Client: My target is the diamine N-acetyltransferase from Paenibacillus sp. J2TS4. What chemical problem does the site pose?

Consultant: It mixes exposed aromatic and aliphatic side chains with charged and polar ones, so a binder must cover greasy surface while accommodating groups that prefer water. All the structures and binding changes we discuss are computed, not measured.

Client: The target sequence is: MFLQIQLLEIDKTNWFDVTQLQISEENGRKFIVPIVYSLAESKYETHLCPLAIYNKKELIGFTMYGHDPDDGNYWIYVFMIDKRAQGQGFGRAALTHLVEHICNRHQVHKVVLGHKPENEKAMRLYESVGFADTGQRINGEIIRQLVRSR

My starting minibinder, 87 residues long, is: GRRTPAEVAAALFDFLEESFPEDPETLINMGAIAVQMRDDSDDPEERAAAEEIAERYAGRMSPAARAEFERKLRELRARAEERRRRQ

The predicted pose of the binder on its target:
């Protein structure tokens, strides 16, 4: 079985299902709040681009990226794969696809993100896709970047 | 930056109402999100705002929509309890 990752805009047909994605087992009570906040935030901050992540026709995750007005870089602010879709390589495939999407759509070669040091699962995922530690720390998060050579 | 969690939540429901034509399914789904936000939030202001929003949407539902709304709430609560039990 092979993966067919798609990034789709959030609209009337999928917004409710996107809000129902399960972020983690330990934080099941919190999964609604982060996605709801991301969607509302994107209405007021026009640089934010929320997207639903699909494998074929199955909703598997959510992301939000944007052209950061403070440093001019493209940042991935939110990246999550539904609990039921985890452990199947979807995270790596979706993140790789998202980086390509950002770079091709916006004609850039660098993508930035941050994560808490204790989030080892996220760290391993980001490293596996090619995000290298920049040495910067912002609000206790490790800042990583991926620079494509072309 | 200077918006409270309650203000951000309210903005989402304003966005949803503006973006999607009112129909029974959309009204039910908006009510369900408000109830989930109320139940899941650690912030008292957000909980109070979500409760008021949930009550407003429930009050706009026809009896048929209200019955479906309550069924959906039971279904969502059962899913949440199953997730906790599996941990």
């Amino acid at each position: 079985m092979f993966l067919q990752i798609q990034l789709l805009e959030i609209d009337k047909t999928n917004w409710f299902d996107v809000t129902q994605l399960q972020i983690s087992e330990e934080n099941g009570r919190k999964f609604i709040v982060p996605i709801v906040y991301s969607l509302a935030e994107s209405k007021y901050e026009t640089h934010l681009c929320p997207l639903a992540i699909y494998n074929k026709k199955e909703l598997i995750g959510f992301t939000m990226y944007g052209h950061d007005p403070d440093d001019g870089n493209y940042w991935i602010y939110v990246f999550m794969i539904d609990k039921r879709a985890q452990g199947q390589g979807f995270g790596r495939a979706a993140l790789t696809h998202l980086v390509e999407h950002i770079c091709n759509r916006h004609q850039v070669h660098k993508v930035v993100l941050g994560h808490k040091p204790e989030n080892e699962k996220a760290m391993r995922l980001y490293e596996s896709v090619g995000f290298a530690d920049t040495g910067q720390r912002i609000n206790g998060e490790i800042i990583r970047q991926l620079v494509r050579s072309r | 930056g200077r918006r409270t969690p309650a203000e951000v939540a309210a903005a989402l429901f304003d966005f949803l109402e503006e973006s999607f034509p009112e129909d029974p399914e959309t009204l039910i789904n908006m009510g369900a999100i408000a109830v989930q936000m109320r139940d899941d939030s650690d912030d008292p202001e957000e909980r109070a705002a979500a409760e008021e929003i949930a009550e407003r949407y429930a009050g706009r539902m026809s009896p048929a929509a209200r019955a479906e709304f309550e069924r959906k709430l039971r279904e969502l609560r059962a899913r949440a309890e199953e997730r906790r039990r599996r941990q």

Is binding impaired by M30D+Q36L? In the binder's second helix, Met30 rests on target Trp15 and Gln36 hydrogen-bonds to target Gln20.

Consultant: Yes, severely, in the prediction. No reliable bound arrangement emerges. A carboxylate beside tryptophan and a lost hydrogen bond could each be costly. The starting design remains the baseline, our best so far.

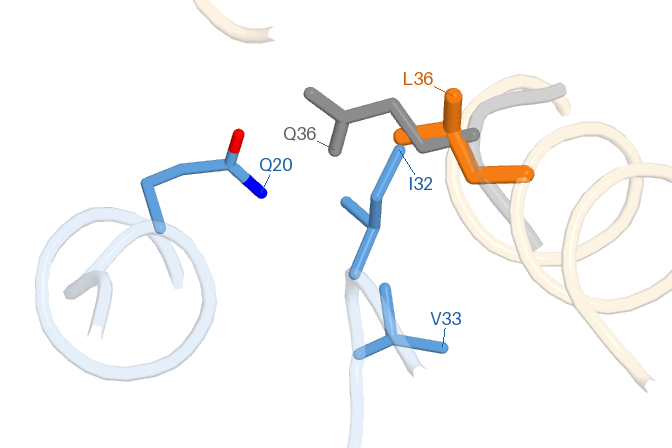
Q36L near target Gln20, Ile32 and Val33, with the old side chain gray, the new one orange and target residues blue. Dashes in these pictures mark polar contacts in a single prediction; a bond that most other predictions lack is treated as absent in the text.

Client: Can I order I33L without losing binding? Ile33, in the second helix, touches target Trp15, Phe16 and Thr19.

Consultant: Yes, predicted binding improves, making this the baseline. Leu33 touches only Trp15, but the binder shifts: its Phe15 gains target Leu39 and Ala40, while its Arg3 leaves target Tyr44. Moving the side-chain branch away from the backbone may let the helices seat better.

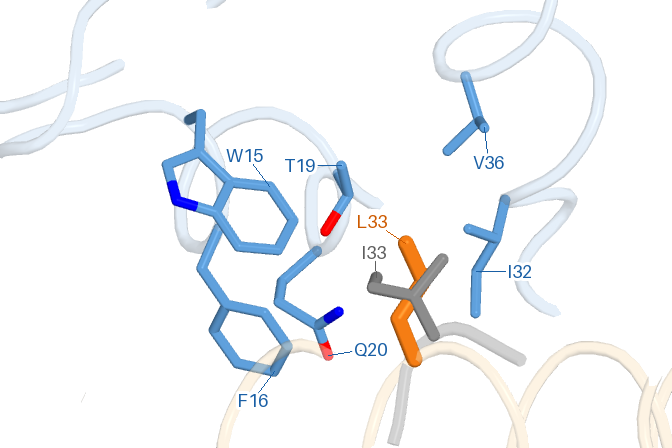
I33L amid target Trp15, Phe16, Thr19 and Val36.

Client: Should D40N+R83Y+R84Q bind worse? Second-helix Asp40 grazes target Arg29 and Ile32. In the fourth helix, Arg83 hydrogen-bonds to target Gln22, and Arg84 has no lasting partner.

Consultant: No, it should bind about the same, so the baseline stands. Asn40 makes a backbone hydrogen bond with target Lys30, and Gln84 meets target Arg29. Tyr83 lies against target Gln22 and Lys83 and hydrogen-bonds to the Ile23 backbone. These gains may only offset what is lost.

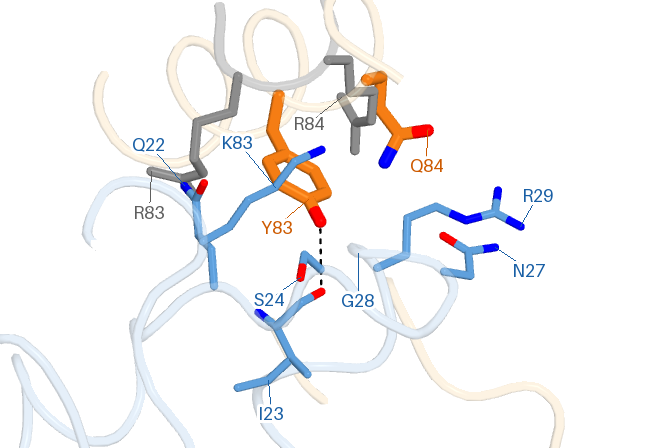
R83Y+R84Q near target Gln22, Ile23, Arg29 and Lys83.

Client: Does F15Y impair binding? Phe15, in the first helix, covers target Leu39, Ala40 and Lys43.

Consultant: No, predicted binding is preserved, without a gain to carry forward. Tyrosine keeps Leu39 and Lys43, suggesting either ring suffices.

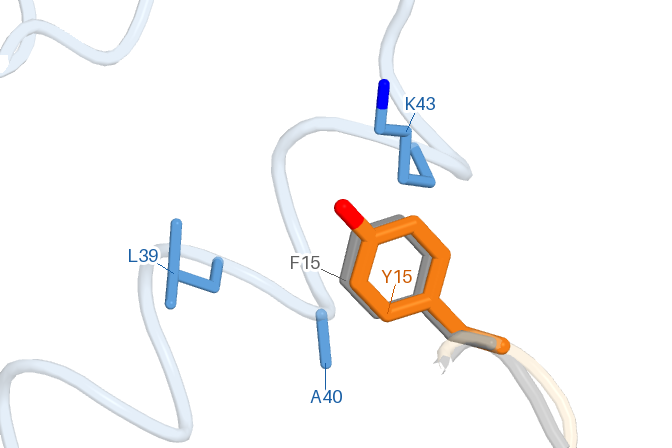
F15Y beside target Leu39, Ala40 and Lys43.

Client: Is E18D safe to order? First-helix Glu18 has no persistent contact.

Consultant: Yes, binding should hold steady, and the baseline stays. Asp18 forms a salt bridge with target Lys43, but water probably competes well for both charges.

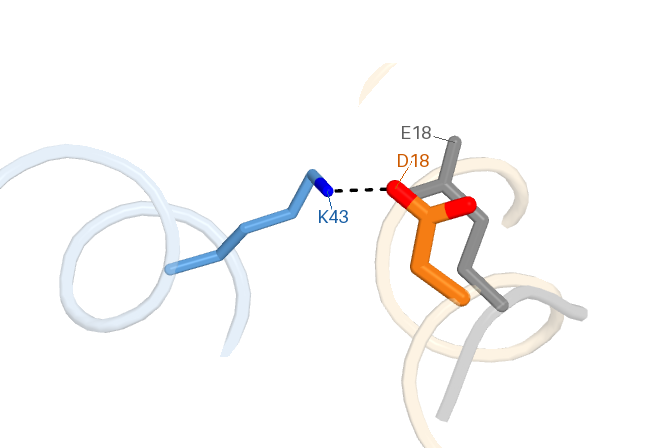
E18D beside target Lys43.

Client: Would V8M+F15Y+R83F fall behind? First-helix Val8 touches target Tyr37; Phe15 and Arg83 sit as before.

Consultant: No, it should bind better, and becomes the baseline. Met8 keeps Tyr37, Tyr15 keeps all of phenylalanine's partners, and Phe83 lies against target Gln22 and Lys83. F15Y alone is neutral, so I suspect added nonpolar surface at 8 or 83, though neither is isolated.

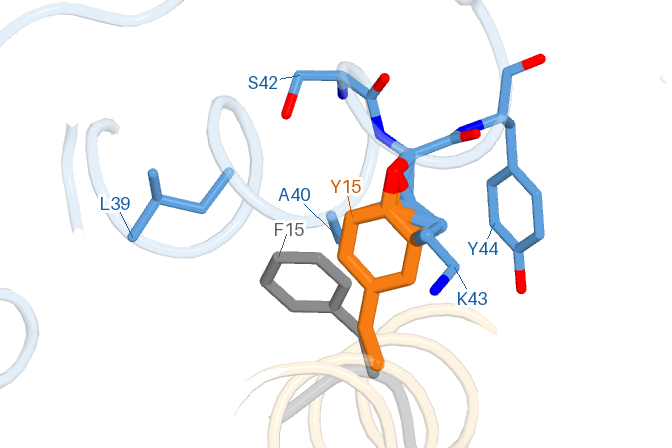
F15Y near target Leu39, Ala40, Lys43 and Tyr44.

Client: Is binding hurt by L16I+F20L+L76N? First-helix Leu16 touches target Trp15, loop residue Phe20 covers target Asp11, Lys12 and Trp15, and fourth-helix Leu76 brushes target Phe16 and Gln20.

Consultant: Yes, predicted binding falls sharply, and we discard it. The complex has no dependable geometry. Altering these hydrophobic residues together may dismantle the cover over the target's aromatic rings.

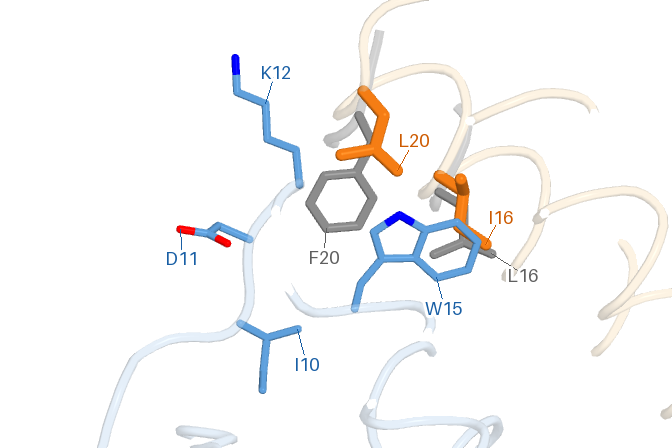
F20L+L16I near target Asp11, Lys12 and Trp15.

Client: Can I safely order F20Y+D23V? Phe20 sits as before, and Asp23, in the same loop, forms a salt bridge with target Lys12.

Consultant: No, binding likely drops a long way, so we leave it. Tyr20 keeps the ring's contacts, while Val23 loses its hold. The missing salt bridge is a plausible cause, but the added hydroxyl could also cost.

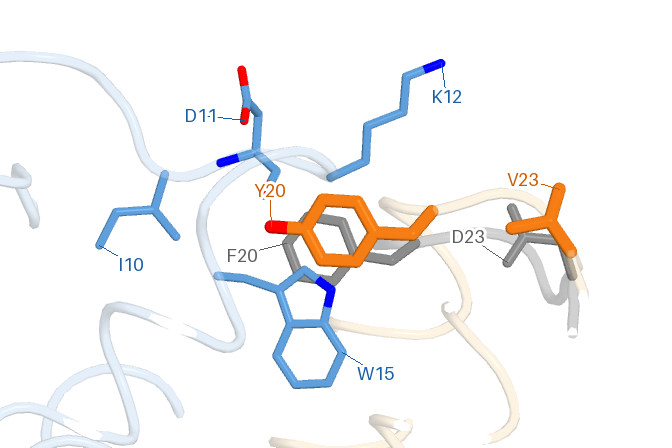
F20Y+D23V near target Asp11, Lys12 and Trp15.

Client: Should I53R+A65S bind worse? These lie in the third and fourth helices, neither steadily touching the target.

Consultant: No, it is predicted to bind better and is our new baseline. Neither new residue engages the target. Yet Met8 gains target Ala40 and Glu41, and Leu12 gains target Leu39, while Phe20 leaves target Asp11 and Trp15. The effect seems indirect, and the contacts don't establish its cause.

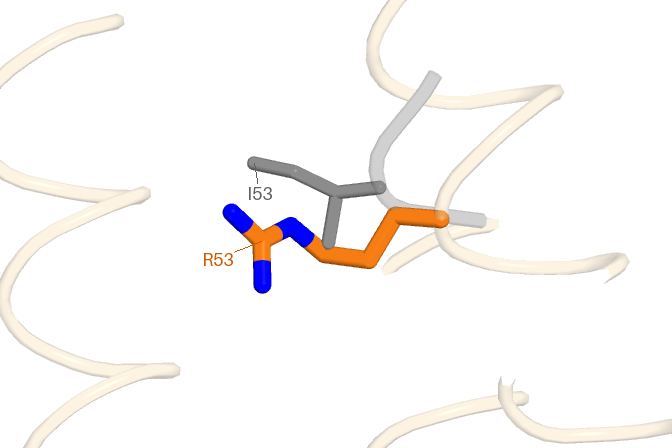
I53R, with no target residue close enough to draw.

Client: Does R3Y+D42N weaken binding? Both are in loops: Arg3 skims target Tyr37 and Tyr44, and Asp42 has no stable partner.

Consultant: No, modelled binding is preserved, leaving the baseline in place. Tyr3 makes a backbone hydrogen bond with Tyr37, and Asn42 stays free. These peripheral positions appear to contribute little.

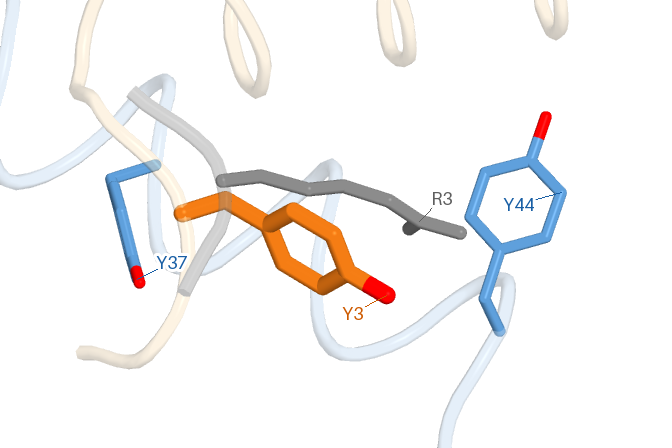
R3Y near target Tyr37 and Tyr44.

Client: Could I order A9N+L33F without worry? First-helix Ala9 grazes target Val36, and Leu33 rests on target Trp15.

Consultant: No, expect much weaker binding; we keep the baseline. Asn9 still only grazes Val36. Phe33 reaches target Trp15, Phe16, Thr19, Ile32 and Val36, but binder Leu12 loses target Leu39 and Ala40. The larger ring may wedge the first helix away, although asparagine could share the blame.

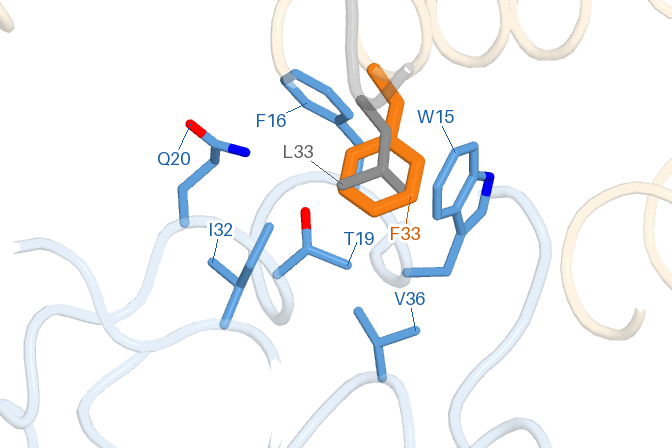
L33F amid target Trp15, Phe16, Thr19, Ile32 and Val36.

Client: Would A9I+L12I bind worse? Ala9 sits as before, and Leu12, also in the first helix, covers target Val36, Leu39 and Ala40.

Consultant: No, it should roughly match the baseline, which stays. Ile9 has no lasting contact, and Ile12 touches target Val36 and Tyr37. The binder shifts, with Tyr15 taking over Leu39 and Ala40, which may compensate.

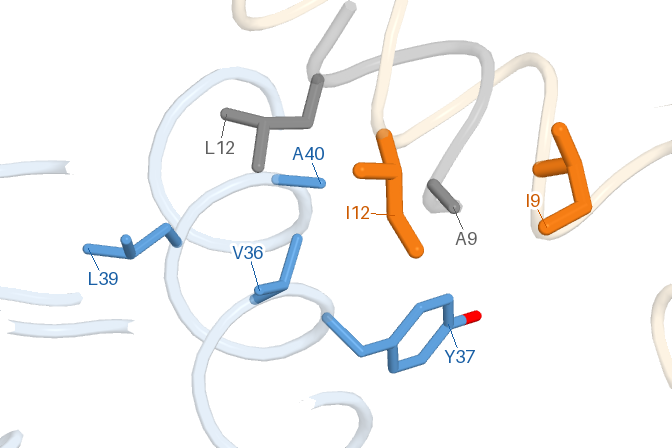
L12I+A9I near target Val36, Tyr37, Leu39 and Ala40.

Client: Is binding impaired by M30R? Met30 still leans on target Trp15.

Consultant: Yes, the prediction is weaker, so methionine stays. Arg30 also touches Trp15, but this spot may prefer an uncharged chain. Binder Arg86 also approaches target Arg84, possibly adding repulsion.

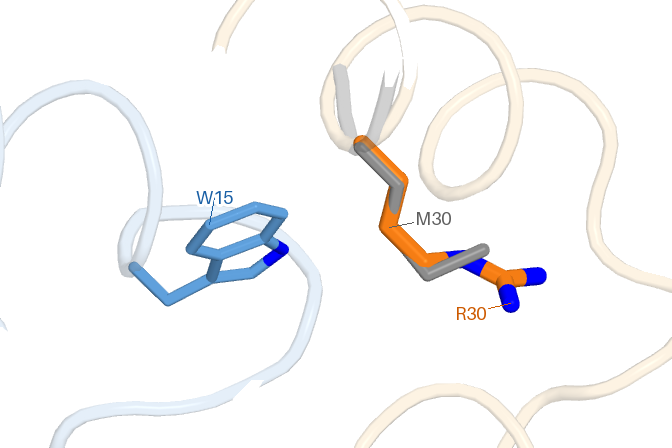
M30R beside target Trp15.

Client: Can I order L12A, at the leucine covering target Val36, Leu39 and Ala40?

Consultant: I wouldn't: predicted binding drops steeply. Ala12 reaches only Val36, and Met8 loses target Ala40 and Glu41. A methyl group seems too small to fill this hydrophobic patch and support the neighboring contacts.

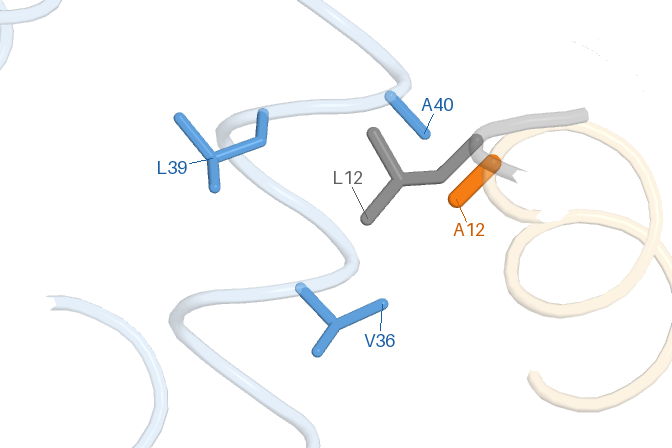
L12A facing target Val36, Leu39 and Ala40.

Client: Should L12A+Y15F+F20Y trail the baseline? Besides Leu12 on that patch, Tyr15 now touches target Lys43, and Phe20 target Lys12.

Consultant: Yes, it should bind far worse, and is dropped. Phe15 adds target Leu39 and Ala40, and Tyr20 adds target Trp15, but Ala12 again holds only Val36. The rings apparently cannot replace leucine, whose removal alone is very costly.

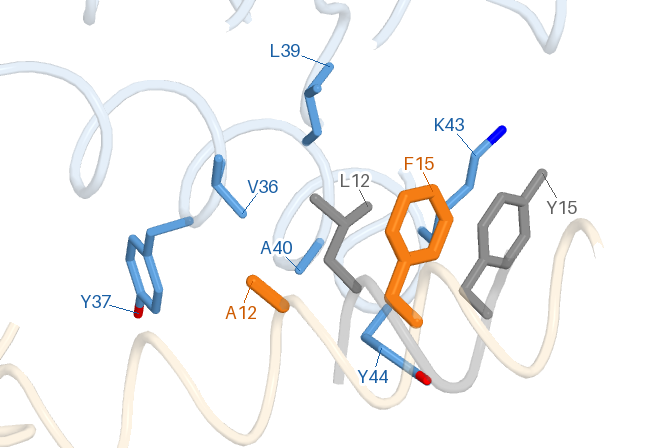
L12A+Y15F near target Val36, Leu39, Ala40 and Lys43.

Client: Does M8K+Q36L+F83R harm binding? Met8 touches target Tyr37, Ala40 and Glu41, Gln36 hydrogen-bonds to target Gln20, and Phe83 lies on target Gln22 and Lys83.

Consultant: Yes, greatly, by prediction, so none is kept. Lys8 forms a salt bridge with Glu41 but loses Ala40, Leu36 only brushes target Phe16 and Gln20, and Arg83 retains just Gln22. The new charge pair seemingly cannot repay the lost packing and hydrogen bond.

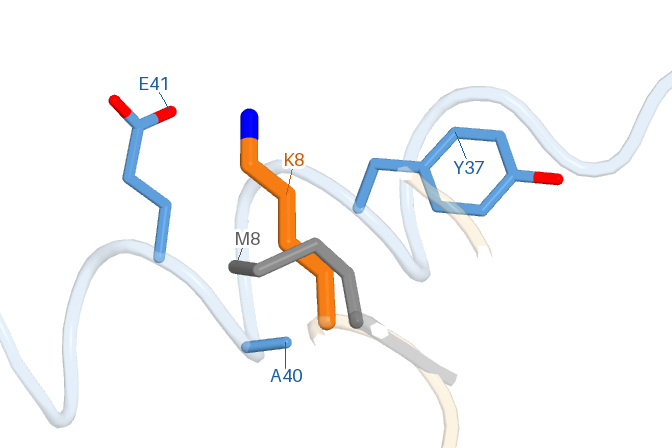
M8K near target Tyr37, Ala40 and Glu41.

Client: Is R2K+F20Q a safe order? Arg2, in the opening loop, hydrogen-bonds to target Tyr37, and Phe20 rests on target Lys12.

Consultant: No, binding likely drops, and the baseline holds. Neither replacement keeps a steady contact. Lysine lacks arginine's broad hydrogen-bonding tip, and glutamine lacks a ring to cover Lys12's carbon chain; either could matter.

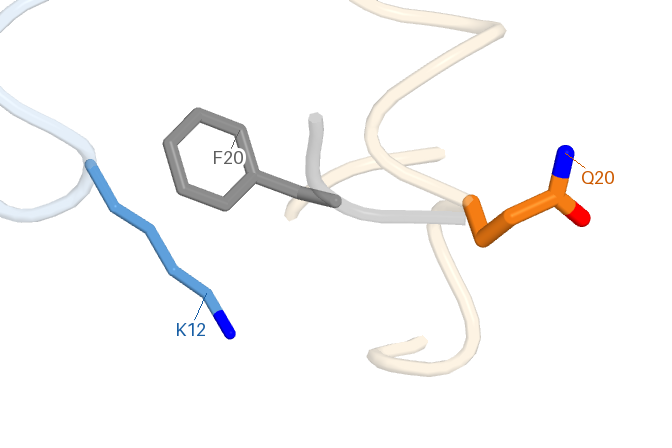
F20Q near target Lys12.

Client: Would Q36I+R79L+F83V bind worse? Gln36 and Phe83 sit as before, and fourth-helix Arg79 has no regular partner.

Consultant: Yes, worse in the prediction, so we pass. Ile36 trades the hydrogen bond for packing on target Phe16 and Ile32. Leu79 skims target Arg84, and Val83 scarcely reaches target Gln22. Losing glutamine's polar tip or phenylalanine's breadth could explain it.

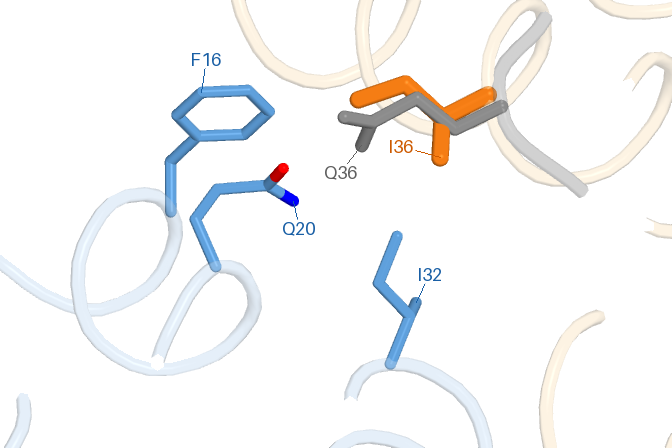
Q36I near target Phe16, Gln20 and Ile32.

Client: Is binding impaired by R79M, at that same unengaged arginine?

Consultant: No, it should be preserved, and the baseline is unchanged. Met79 only brushes target Gln22 and Arg84, probably too lightly to matter.

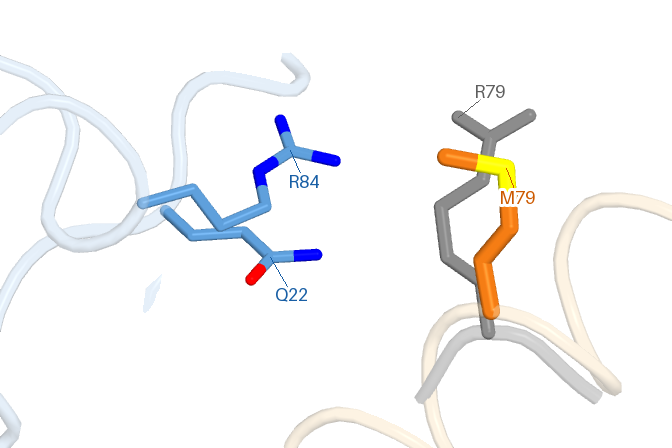
R79M near target Gln22 and Arg84.

Client: Which design is best overall?

Consultant: The one carrying V8M+F15Y+I33L+I53R+A65S+R83F. It has a confidently modelled interface and is predicted to bind far better than the start.

Its sequence is: GRRTPAEMAAALFDYLEESFPEDPETLINMGALAVQMRDDSDDPEERAAAEERAERYAGRMSPASRAEFERKLRELRARAEEFRRRQ

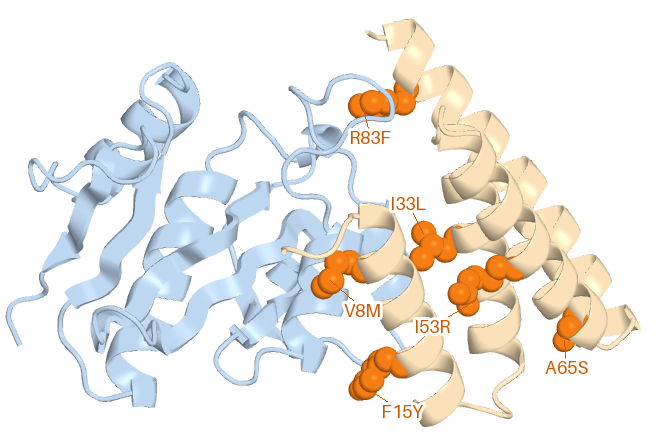
The final complex, with the target pale blue, the binder pale orange and side chains that differ from the start as orange spheres.

Client: What does this target want from a binder?

Consultant: The predictions favor well-fitted hydrophobic packing. Against the target helix spanning Val36 to Tyr44, they favor a bulky aliphatic residue at binder position 12, methionine at 8 and an aromatic ring at 15. Around target Trp15 and Phe16, the best design uses Leu16, Met30, Leu33 and Leu76. It also keeps Phe20 and Asp23 on target Lys12, Gln36 bonded to target Gln20, and Phe83 against target Gln22 and Lys83, though support for these, and for Met8, Leu16 and Leu76, comes from combined edits.

The predictions argue against shrinking position 12 or charging position 30 and, less certainly, against a ring at 33 or a nonpolar residue at 36. Extra salt bridges and hydrogen bonds at the rim bring no clear predicted gain.